A minibinder against a ComK family protein

The target, a ComK family protein from Acholeplasmataceae (possibly one domain of it), has this sequence: MKYIINTASGCTVFNQKEETYFITQLTFIKKLCEKHLFTLEGYLKSVKKHLKISYKIPIVINESLILFSTQAFRDYENIWINYANIEKTIFFKNQTKIIFFDKTELTIKITEEQYANIVHKINEIRHYKLSLK

The starting binder, 66 residues long, has this sequence: MSAAEVIEATLQLPEILAELPGLEPAARRFFRRAIRQARPGARRVLRRHARSTFRRGRELRRRLAQ

Computed backbone of the complex, before any changes:
Amino acid sequence: MKYIINTASGCTVFNQKEETYFITQLTFIKKLCEKHLFTLEGYLKSVKKHLKISYKIPIVINESLILFSTQAFRDYENIWINYANIEKTIFFKNQTKIIFFDKTELTIKITEEQYANIVHKINEIRHYKLSLK
Amino acid sequence: MSAAEVIEATLQLPEILAELPGLEPAARRFFRRAIRQARPGARRVLRRHARSTFRRGRELRRRLAQ
Repeated sequence: MKYIINTASGCTVFNQKEETYFITQLTFIKKLCEKHLFTLEGYLKSVKKHLKISYKIPIVINESLILFSTQAFRDYENIWINYANIEKTIFFKNQTKIIFFDKTELTIKITEEQYANIVHKINEIRHYKLSLK
Repeated sequence: MSAAEVIEATLQLPEILAELPGLEPAARRFFRRAIRQARPGARRVLRRHARSTFRRGRELRRRLAQ
């Protein structure tokens, strides 16, 4: 999985192929969390409790599936992106170009600082999980 | 190296520091250099990441000593 966008009738998931769904982007994410045996709400509550992260919390499911949002979860302009599929990033003044391992590209309105902060949050969560072992 | 790349490259640094605390001065020099070379907007994130890295290394070292 590469990323998920909202559409007028639901959302579109970009993998090897585009797949359109008649559920919202947020509903798709909630179902994905439940497939991995946790609820989004419980995950967010736990991250807030154990880490000082309270906004645009990345969803770290496993090393192949690490989702971060570009906007608030309920924002129509929000894009969920799989960090684990990112090969490299190119930073412009007010935009970031993401290059996935299949060489497809996505340009988002995220600054280098915002992206670095996302990566920091991801690594805080990854490290917390490692420390429990 | 961008700020995000520094953060990714240092993911396992707390574990390294917990096992080899003598490496802390070199790690601090690495972060100071990375922060100096970063764009001003990314420096705050790198400083936060560095503080978290050393805190987690100390926490892990204490757990291993039990």

The site is mostly a helical stretch of the target from Glu112 to Ser131, joined by Tyr83 and Phe91. It mixes nonpolar surface at Tyr115, Ala116 and Val119 with polar and charged groups such as His120, Asn123, Glu124, Arg126 and His127. The binder meets it mainly with its first and third helices. Every structure and every verdict on binding here comes from computation, not experiment. The starting design is the first running best.

The first mutant changes the binder's Ile7 to Tyr. Ile7, in the first helix, lies against target Ala116, Val119, His120 and Asn123, and has a backbone hydrogen bond to Asn123. Given this replacement, predicted binding drops. The mutant has no reliable placement on the target; a long aromatic ring may be too bulky for this spot.

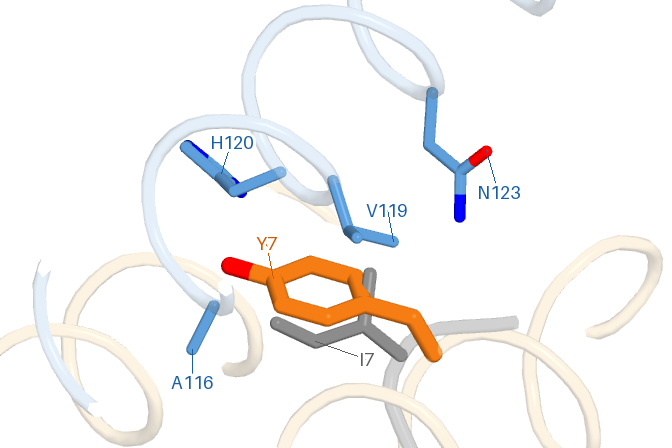
Ile7 to Tyr, overlaid on the earlier pose near target Ala116, Val119, His120 and Asn123, with the old side chain gray, the new one orange and target residues blue. Dashes in these pictures mark polar contacts in a single prediction; a bond that most other predictions lack is treated as absent in the text.

Two third-helix replacements follow, Gly41 to Asn and His49 to Asn. Gly41 grazes target Glu113, and His49 hydrogen-bonds to target His120. The pair compromises predicted affinity and leaves the pose uncertain. The shorter asparagine may not reach His120, though either change could be responsible.

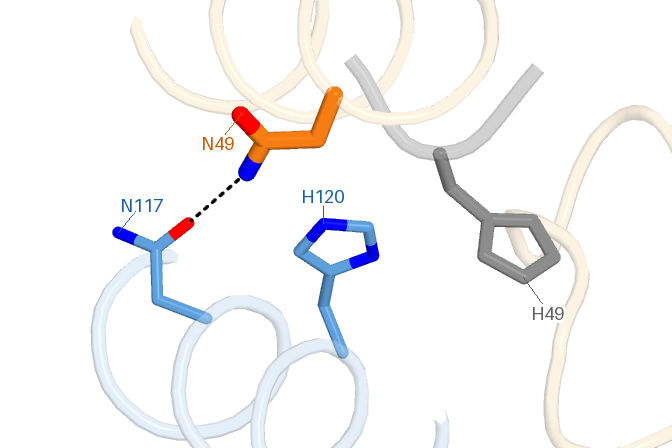
His49 to Asn, with target Asn117 and His120.

The next mutant combines Ala4 to Phe, Pro14 to Thr and Arg63 to His. Ala4 rests on target Tyr115 and Val119, Pro14 rests on His127, and Arg63 hydrogen-bonds to the backbone of Ser131. In their presence, modelled binding appears diminished, with no dependable pose. Phenylalanine might crowd the space that alanine's methyl group fills, but the effects cannot be separated.

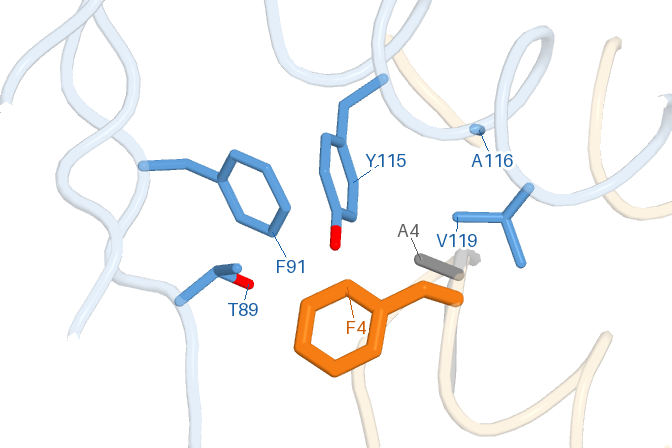
Ala4 to Phe, with target Phe91, Tyr115, Ala116 and Val119.

Glu8 to Met comes with Ala42 to Gly and Ser52 to Asn. The binder's Glu8 lies against target Tyr83, hydrogen-bonds to it and forms a salt bridge with Arg126. Ala42 brushes Glu113, and Ser52 hydrogen-bonds to Glu124. Predicted binding falls, and the placement is unresolved. Methionine cannot form a salt bridge and glycine tends to loosen helices, so there is more than one plausible cause.

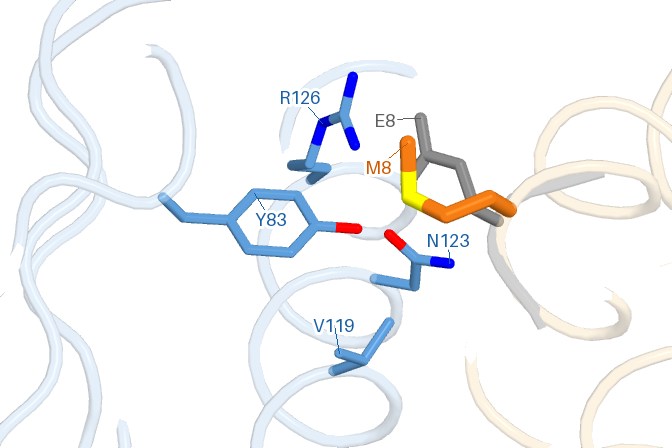
Glu8 to Met, overlaid on the earlier pose, with target Tyr83, Val119, Asn123 and Arg126.

Ile7 to Leu, made alone, alters the side chain nestled among target Ala116, Val119, His120 and Asn123. The replacement weakens predicted affinity, and no trustworthy pose emerges. Leucine matches isoleucine in size but branches farther from the backbone. Together with the tyrosine result, this suggests that shape matters here as well as hydrophobicity.

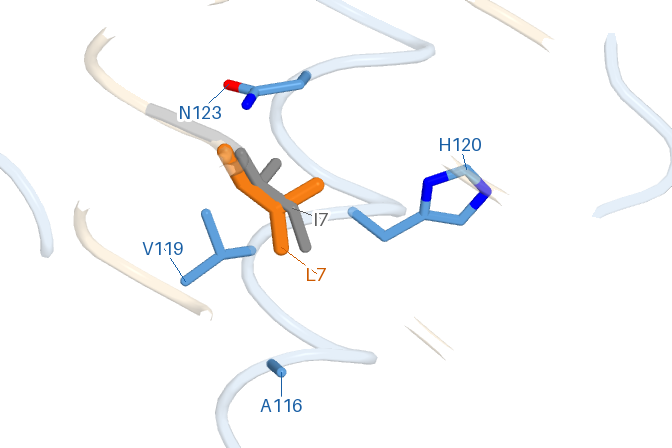
Ile7 to Leu, with target Ala116, Val119, His120 and Asn123.

Another mutant pairs Ala3 to Leu with Val45 to Ile. Ala3 skims target Glu112 and Ala116, while Val45, in the third helix, sits against Ala116 and Asn117. Computed binding appears reduced, and the binder's position is unclear. Both side chains grow near Ala116, where there may be little spare room.

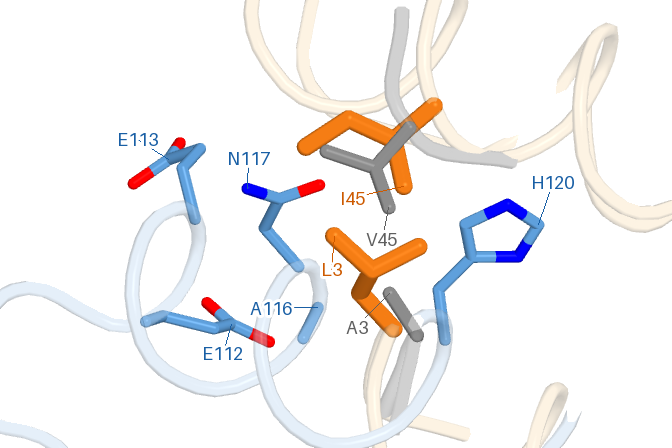
Val45 to Ile and Ala3 to Leu, with target Glu112, Glu113, Ala116 and Asn117.

Ser2 to Arg and Ala42 to Arg add positive charge. Ser2, in the binder's opening loop, lies against target Phe91, and Ala42 is at the edge of Glu113. With these replacements, predicted binding declines, and there is no convincing pose. The nearby target glutamates might seem to welcome arginine, but charge alone does not ensure a fit, and the cause remains open.

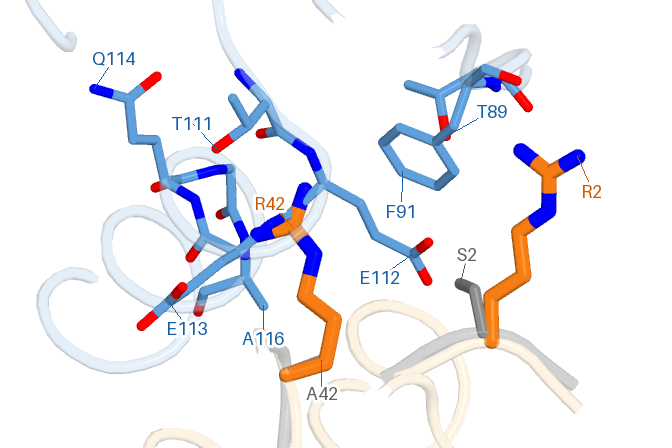
Ser2 to Arg and Ala42 to Arg, overlaid on the earlier pose, with target Phe91, Glu112 and Glu113.

Ala4 to Leu and Glu8 to Phe fall on neighboring turns of the first helix, where Ala4 touches target Tyr115 and Val119 and Glu8 engages Tyr83 and Arg126. The pair lowers expected affinity and yields no settled pose. Crowding at position 4, the missing carboxylate at position 8, or both could account for it.

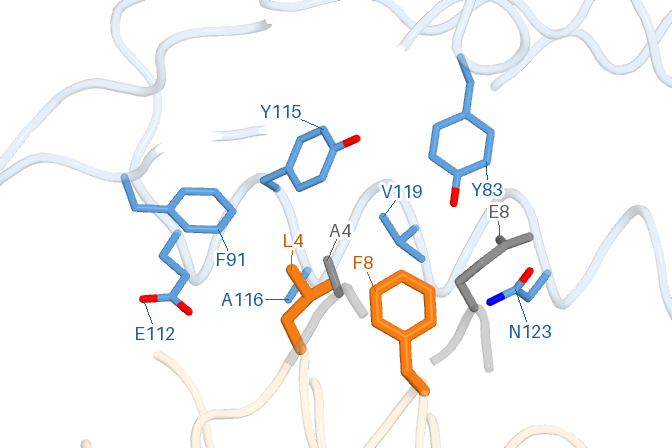
Ala4 to Leu and Glu8 to Phe, with target Tyr83, Tyr115, Val119 and Asn123.

The next mutant carries Leu11 to Ser, Thr53 to Leu and Arg56 to Lys. Leu11 lies against target Asn123 and Arg126, Thr53 makes no consistent contact, and Arg56 forms a salt bridge with Glu124 and leans on His127. Modelled binding appears enhanced, and all three carry forward into a new running best. Ser11 only grazes Asn123 and His127, Leu53 still has no regular partner, and Lys56 keeps the arginine's contacts. The binder's Glu8 gains a hydrogen bond to Asn123, while its Arg48 stops resting on His120. A small serine may suit its polar surroundings, and leucine favors a helix more than threonine does, but no single change can take the credit.

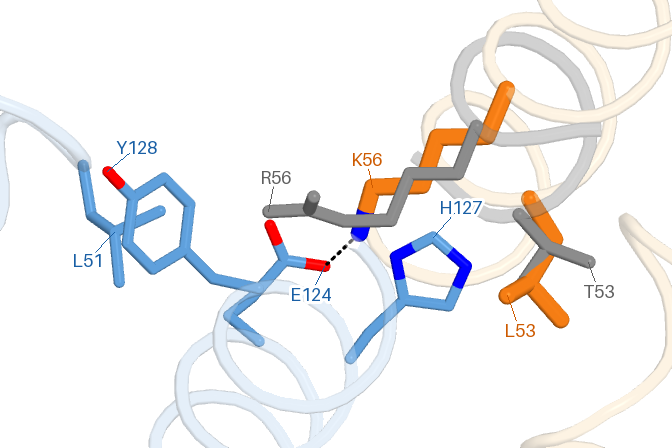
Arg56 to Lys and Thr53 to Leu, with target Glu124, His127 and Tyr128.

Glu8 to Ile changes a residue that now hydrogen-bonds to target Tyr83 and Asn123 and pairs with Arg126. Predicted binding drops sharply, with no reliable pose. This replacement isolates position 8, and it suggests that a nonpolar side chain cannot stand in for the carboxylate's network, in keeping with the methionine and phenylalanine mutants.

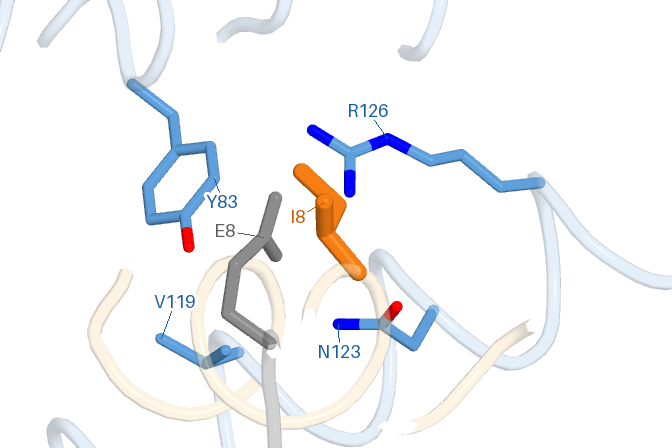
Glu8 to Ile, overlaid on the earlier pose, with target Tyr83, Val119, Asn123 and Arg126.

Pro14 to Leu alters a first-helix residue that by now only brushes target His127. The replacement greatly boosts predicted affinity and joins the running best. Leu14 settles against His127, which also gains hydrogen bonds with the binder's Lys56 and, through a backbone interaction, Ser11. Ser11 now rests on Asn123, while Ile7 loses its packing there and Glu15 loses its hydrogen bond to His127. Leucine probably covers the histidine ring better, and removing proline may make the helix more regular.

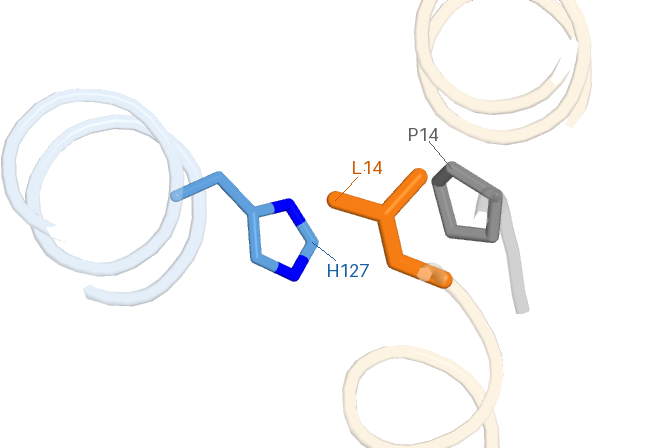
Pro14 to Leu, with target His127.

Ala42 to Ile enlarges a side chain that just reaches target Glu113. Modelled binding appears essentially unaffected, so the running best keeps alanine. Ile42 does lie against Glu112 and Glu113, but nonpolar contact with charged residues probably earns little.

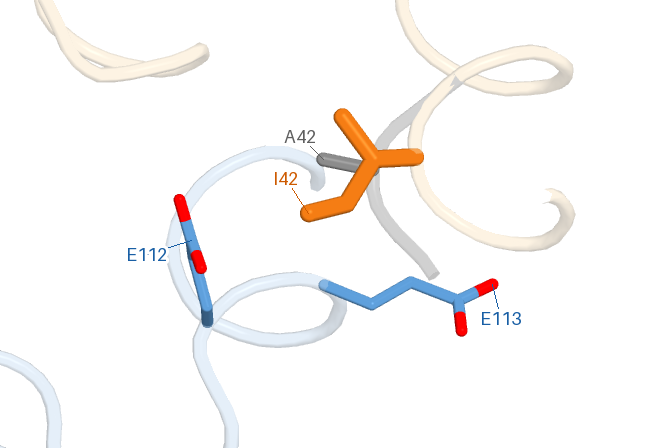
Ala42 to Ile, with target Glu112 and Glu113.

Ala3 to Val, Ile7 to Leu and Glu15 to Leu all lie in the first helix. Ala3 skims target Glu112 and Ala116, Ile7 contacts Ala116, Val119 and His120, and Glu15 has no lasting partner. Given this trio, predicted binding falls steeply. Val3 stays peripheral, and Leu7 gives up His120 while making a backbone hydrogen bond to Asn123. Leu15 reaches target Leu130 and His49 reaches Asn123, but Ala4 loses Val119, and Glu8 and Ser11 lose contacts with Asn123. The helix seems to sit differently; Leu7 is a suspect, having also fared poorly alone.

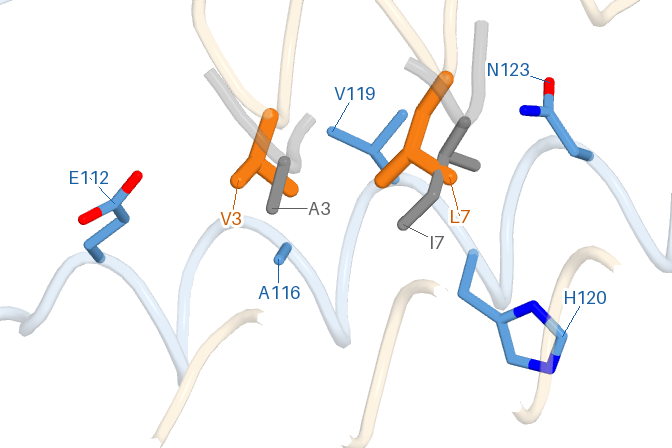
Ile7 to Leu and Ala3 to Val, with target Glu112, Ala116, Val119, His120 and Asn123.

Arg44 to Gln and His49 to Val modify the third helix, where Arg44 grazes target Glu113 and His49 both hydrogen-bonds to His120 and lies against it. The pair severely compromises predicted affinity, leaving the pose undetermined. Both mutants lacking His49 lose ground, which hints that the histidine pairing matters, though neither tests it alone.

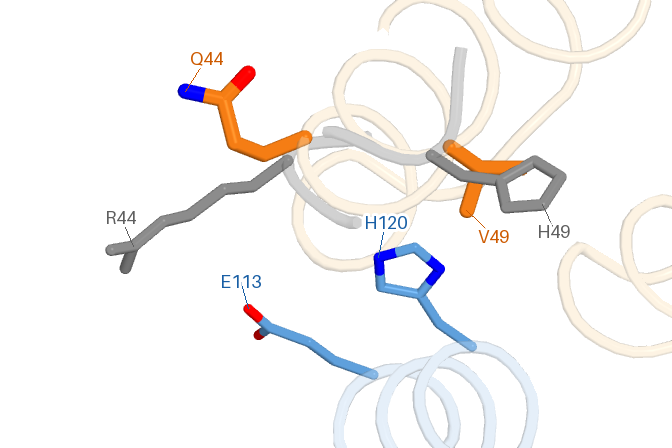
His49 to Val and Arg44 to Gln, with target Glu113 and His120.

Leu53 to Gly removes a third-helix side chain that makes only glancing contact with target His127. Computed binding appears greatly diminished, with no credible pose. So slight a contact hardly explains this; more likely glycine destabilizes the helix or removes support within the binder.

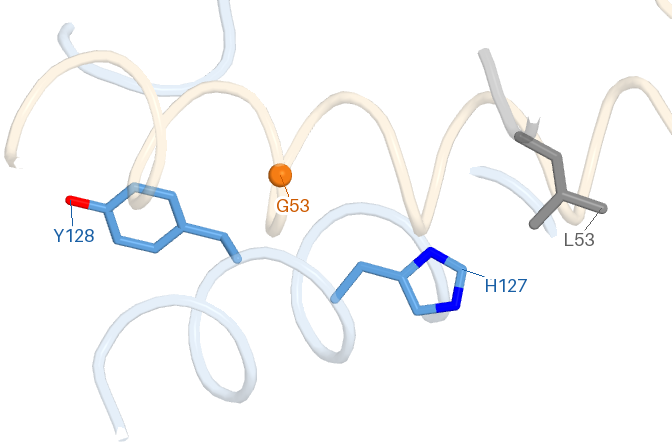
Leu53 to Gly, overlaid on the earlier pose, with target His127 and Tyr128.

Glu8 to Arg arrives with Glu15 to Gln and Ala42 to Lys. Glu8 engages target Tyr83, Asn123 and Arg126, Glu15 has no regular contact, and Ala42 brushes Glu113. Predicted binding drops a long way, and the binder cannot be placed with confidence. Arg8 would face the like charge of Arg126, a plausible cause, although the other replacements may contribute.

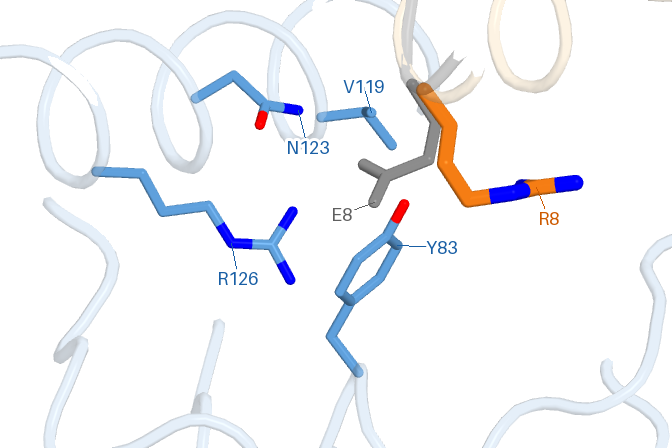
Glu8 to Arg, overlaid on the earlier pose, with target Tyr83, Val119, Asn123 and Arg126.

Leu14 to Gln puts a polar side chain where leucine rests on target His127. The replacement cuts expected affinity heavily. Gln14 still touches His127 and even hydrogen-bonds to it, but Glu8 loses its bond to Asn123, and Ser11 loses its contacts with Asn123 and His127. Leucine's nonpolar shape seems to hold this stretch in position better than the new hydrogen bond does.

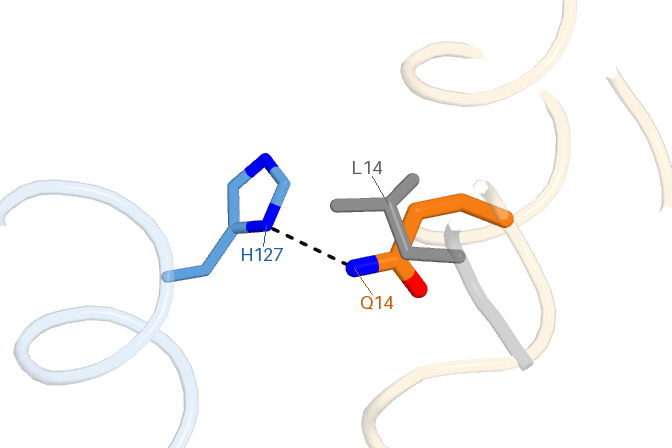
Leu14 to Gln, with target His127.

Ile16 to Leu, in the first helix, and Leu64 to Ala, in the third, involve residues with no consistent target contact. In their presence, modelled binding appears enhanced, and both enter the running best. Neither new side chain engages the target, so contacts do not explain the gain; an effect on the binder's own fold is possible.

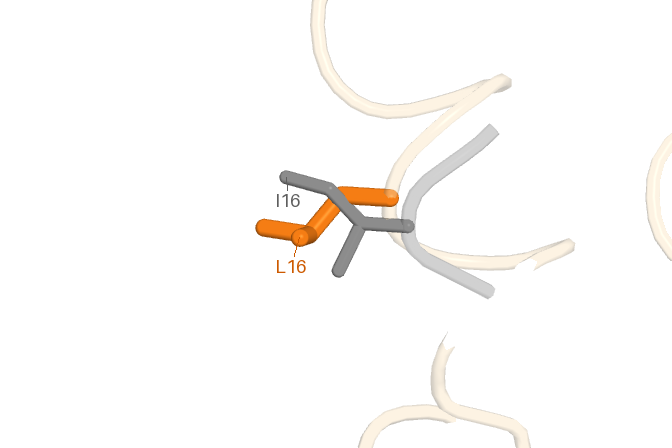
Ile16 to Leu, with no target residue close enough to be drawn.

This mutant is the best overall, with a confidently modelled interface and far better predicted binding than the start. It carries Leu11 to Ser, Pro14 to Leu, Ile16 to Leu, Thr53 to Leu, Arg56 to Lys and Leu64 to Ala, giving this sequence: MSAAEVIEATSQLLELLAELPGLEPAARRFFRRAIRQARPGARRVLRRHARSLFRKGRELRRRAAQ

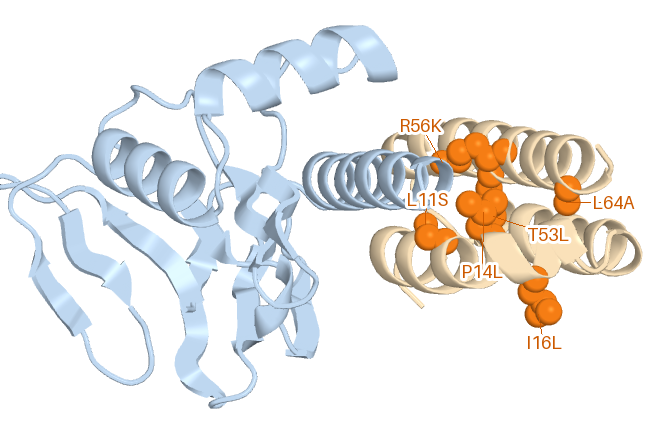
The whole final complex, with the target pale blue, the binder pale orange and side chains that differ from the start as orange spheres.

On the binder's first helix, the predictions favor isoleucine at 7 against target Ala116, Val119 and His120, glutamate at 8 for Tyr83, Asn123 and Arg126, and leucine at 14 on His127. Single replacements support each of these. Evidence from combined changes also points to a small alanine at 4 against Tyr115 and Val119, and serine at 11 beside Asn123 and His127.

On the third helix, the favored design sets Val45 against target Ala116 and Asn117, Arg48 against Asn117 and His120, and His49 against His120. Ser52 and Lys56 meet Glu124, with Lys56 also bonding to His127, while the binder's Arg39 and Arg44 pair with target Glu112 and Glu113. None of these is tested alone.

The predictions argue against tyrosine or leucine at 7, losing the acid at 8, proline or glutamine at 14, and glycine at 53, and more tentatively against bulk at 4 or replacing His49. Extra contact at position 42 brings no clear benefit. What they favor is a close fit around Ala116 and Val119, complementary charges for Arg126 and Glu124, and nonpolar cover for His127, all carried on well-formed helices.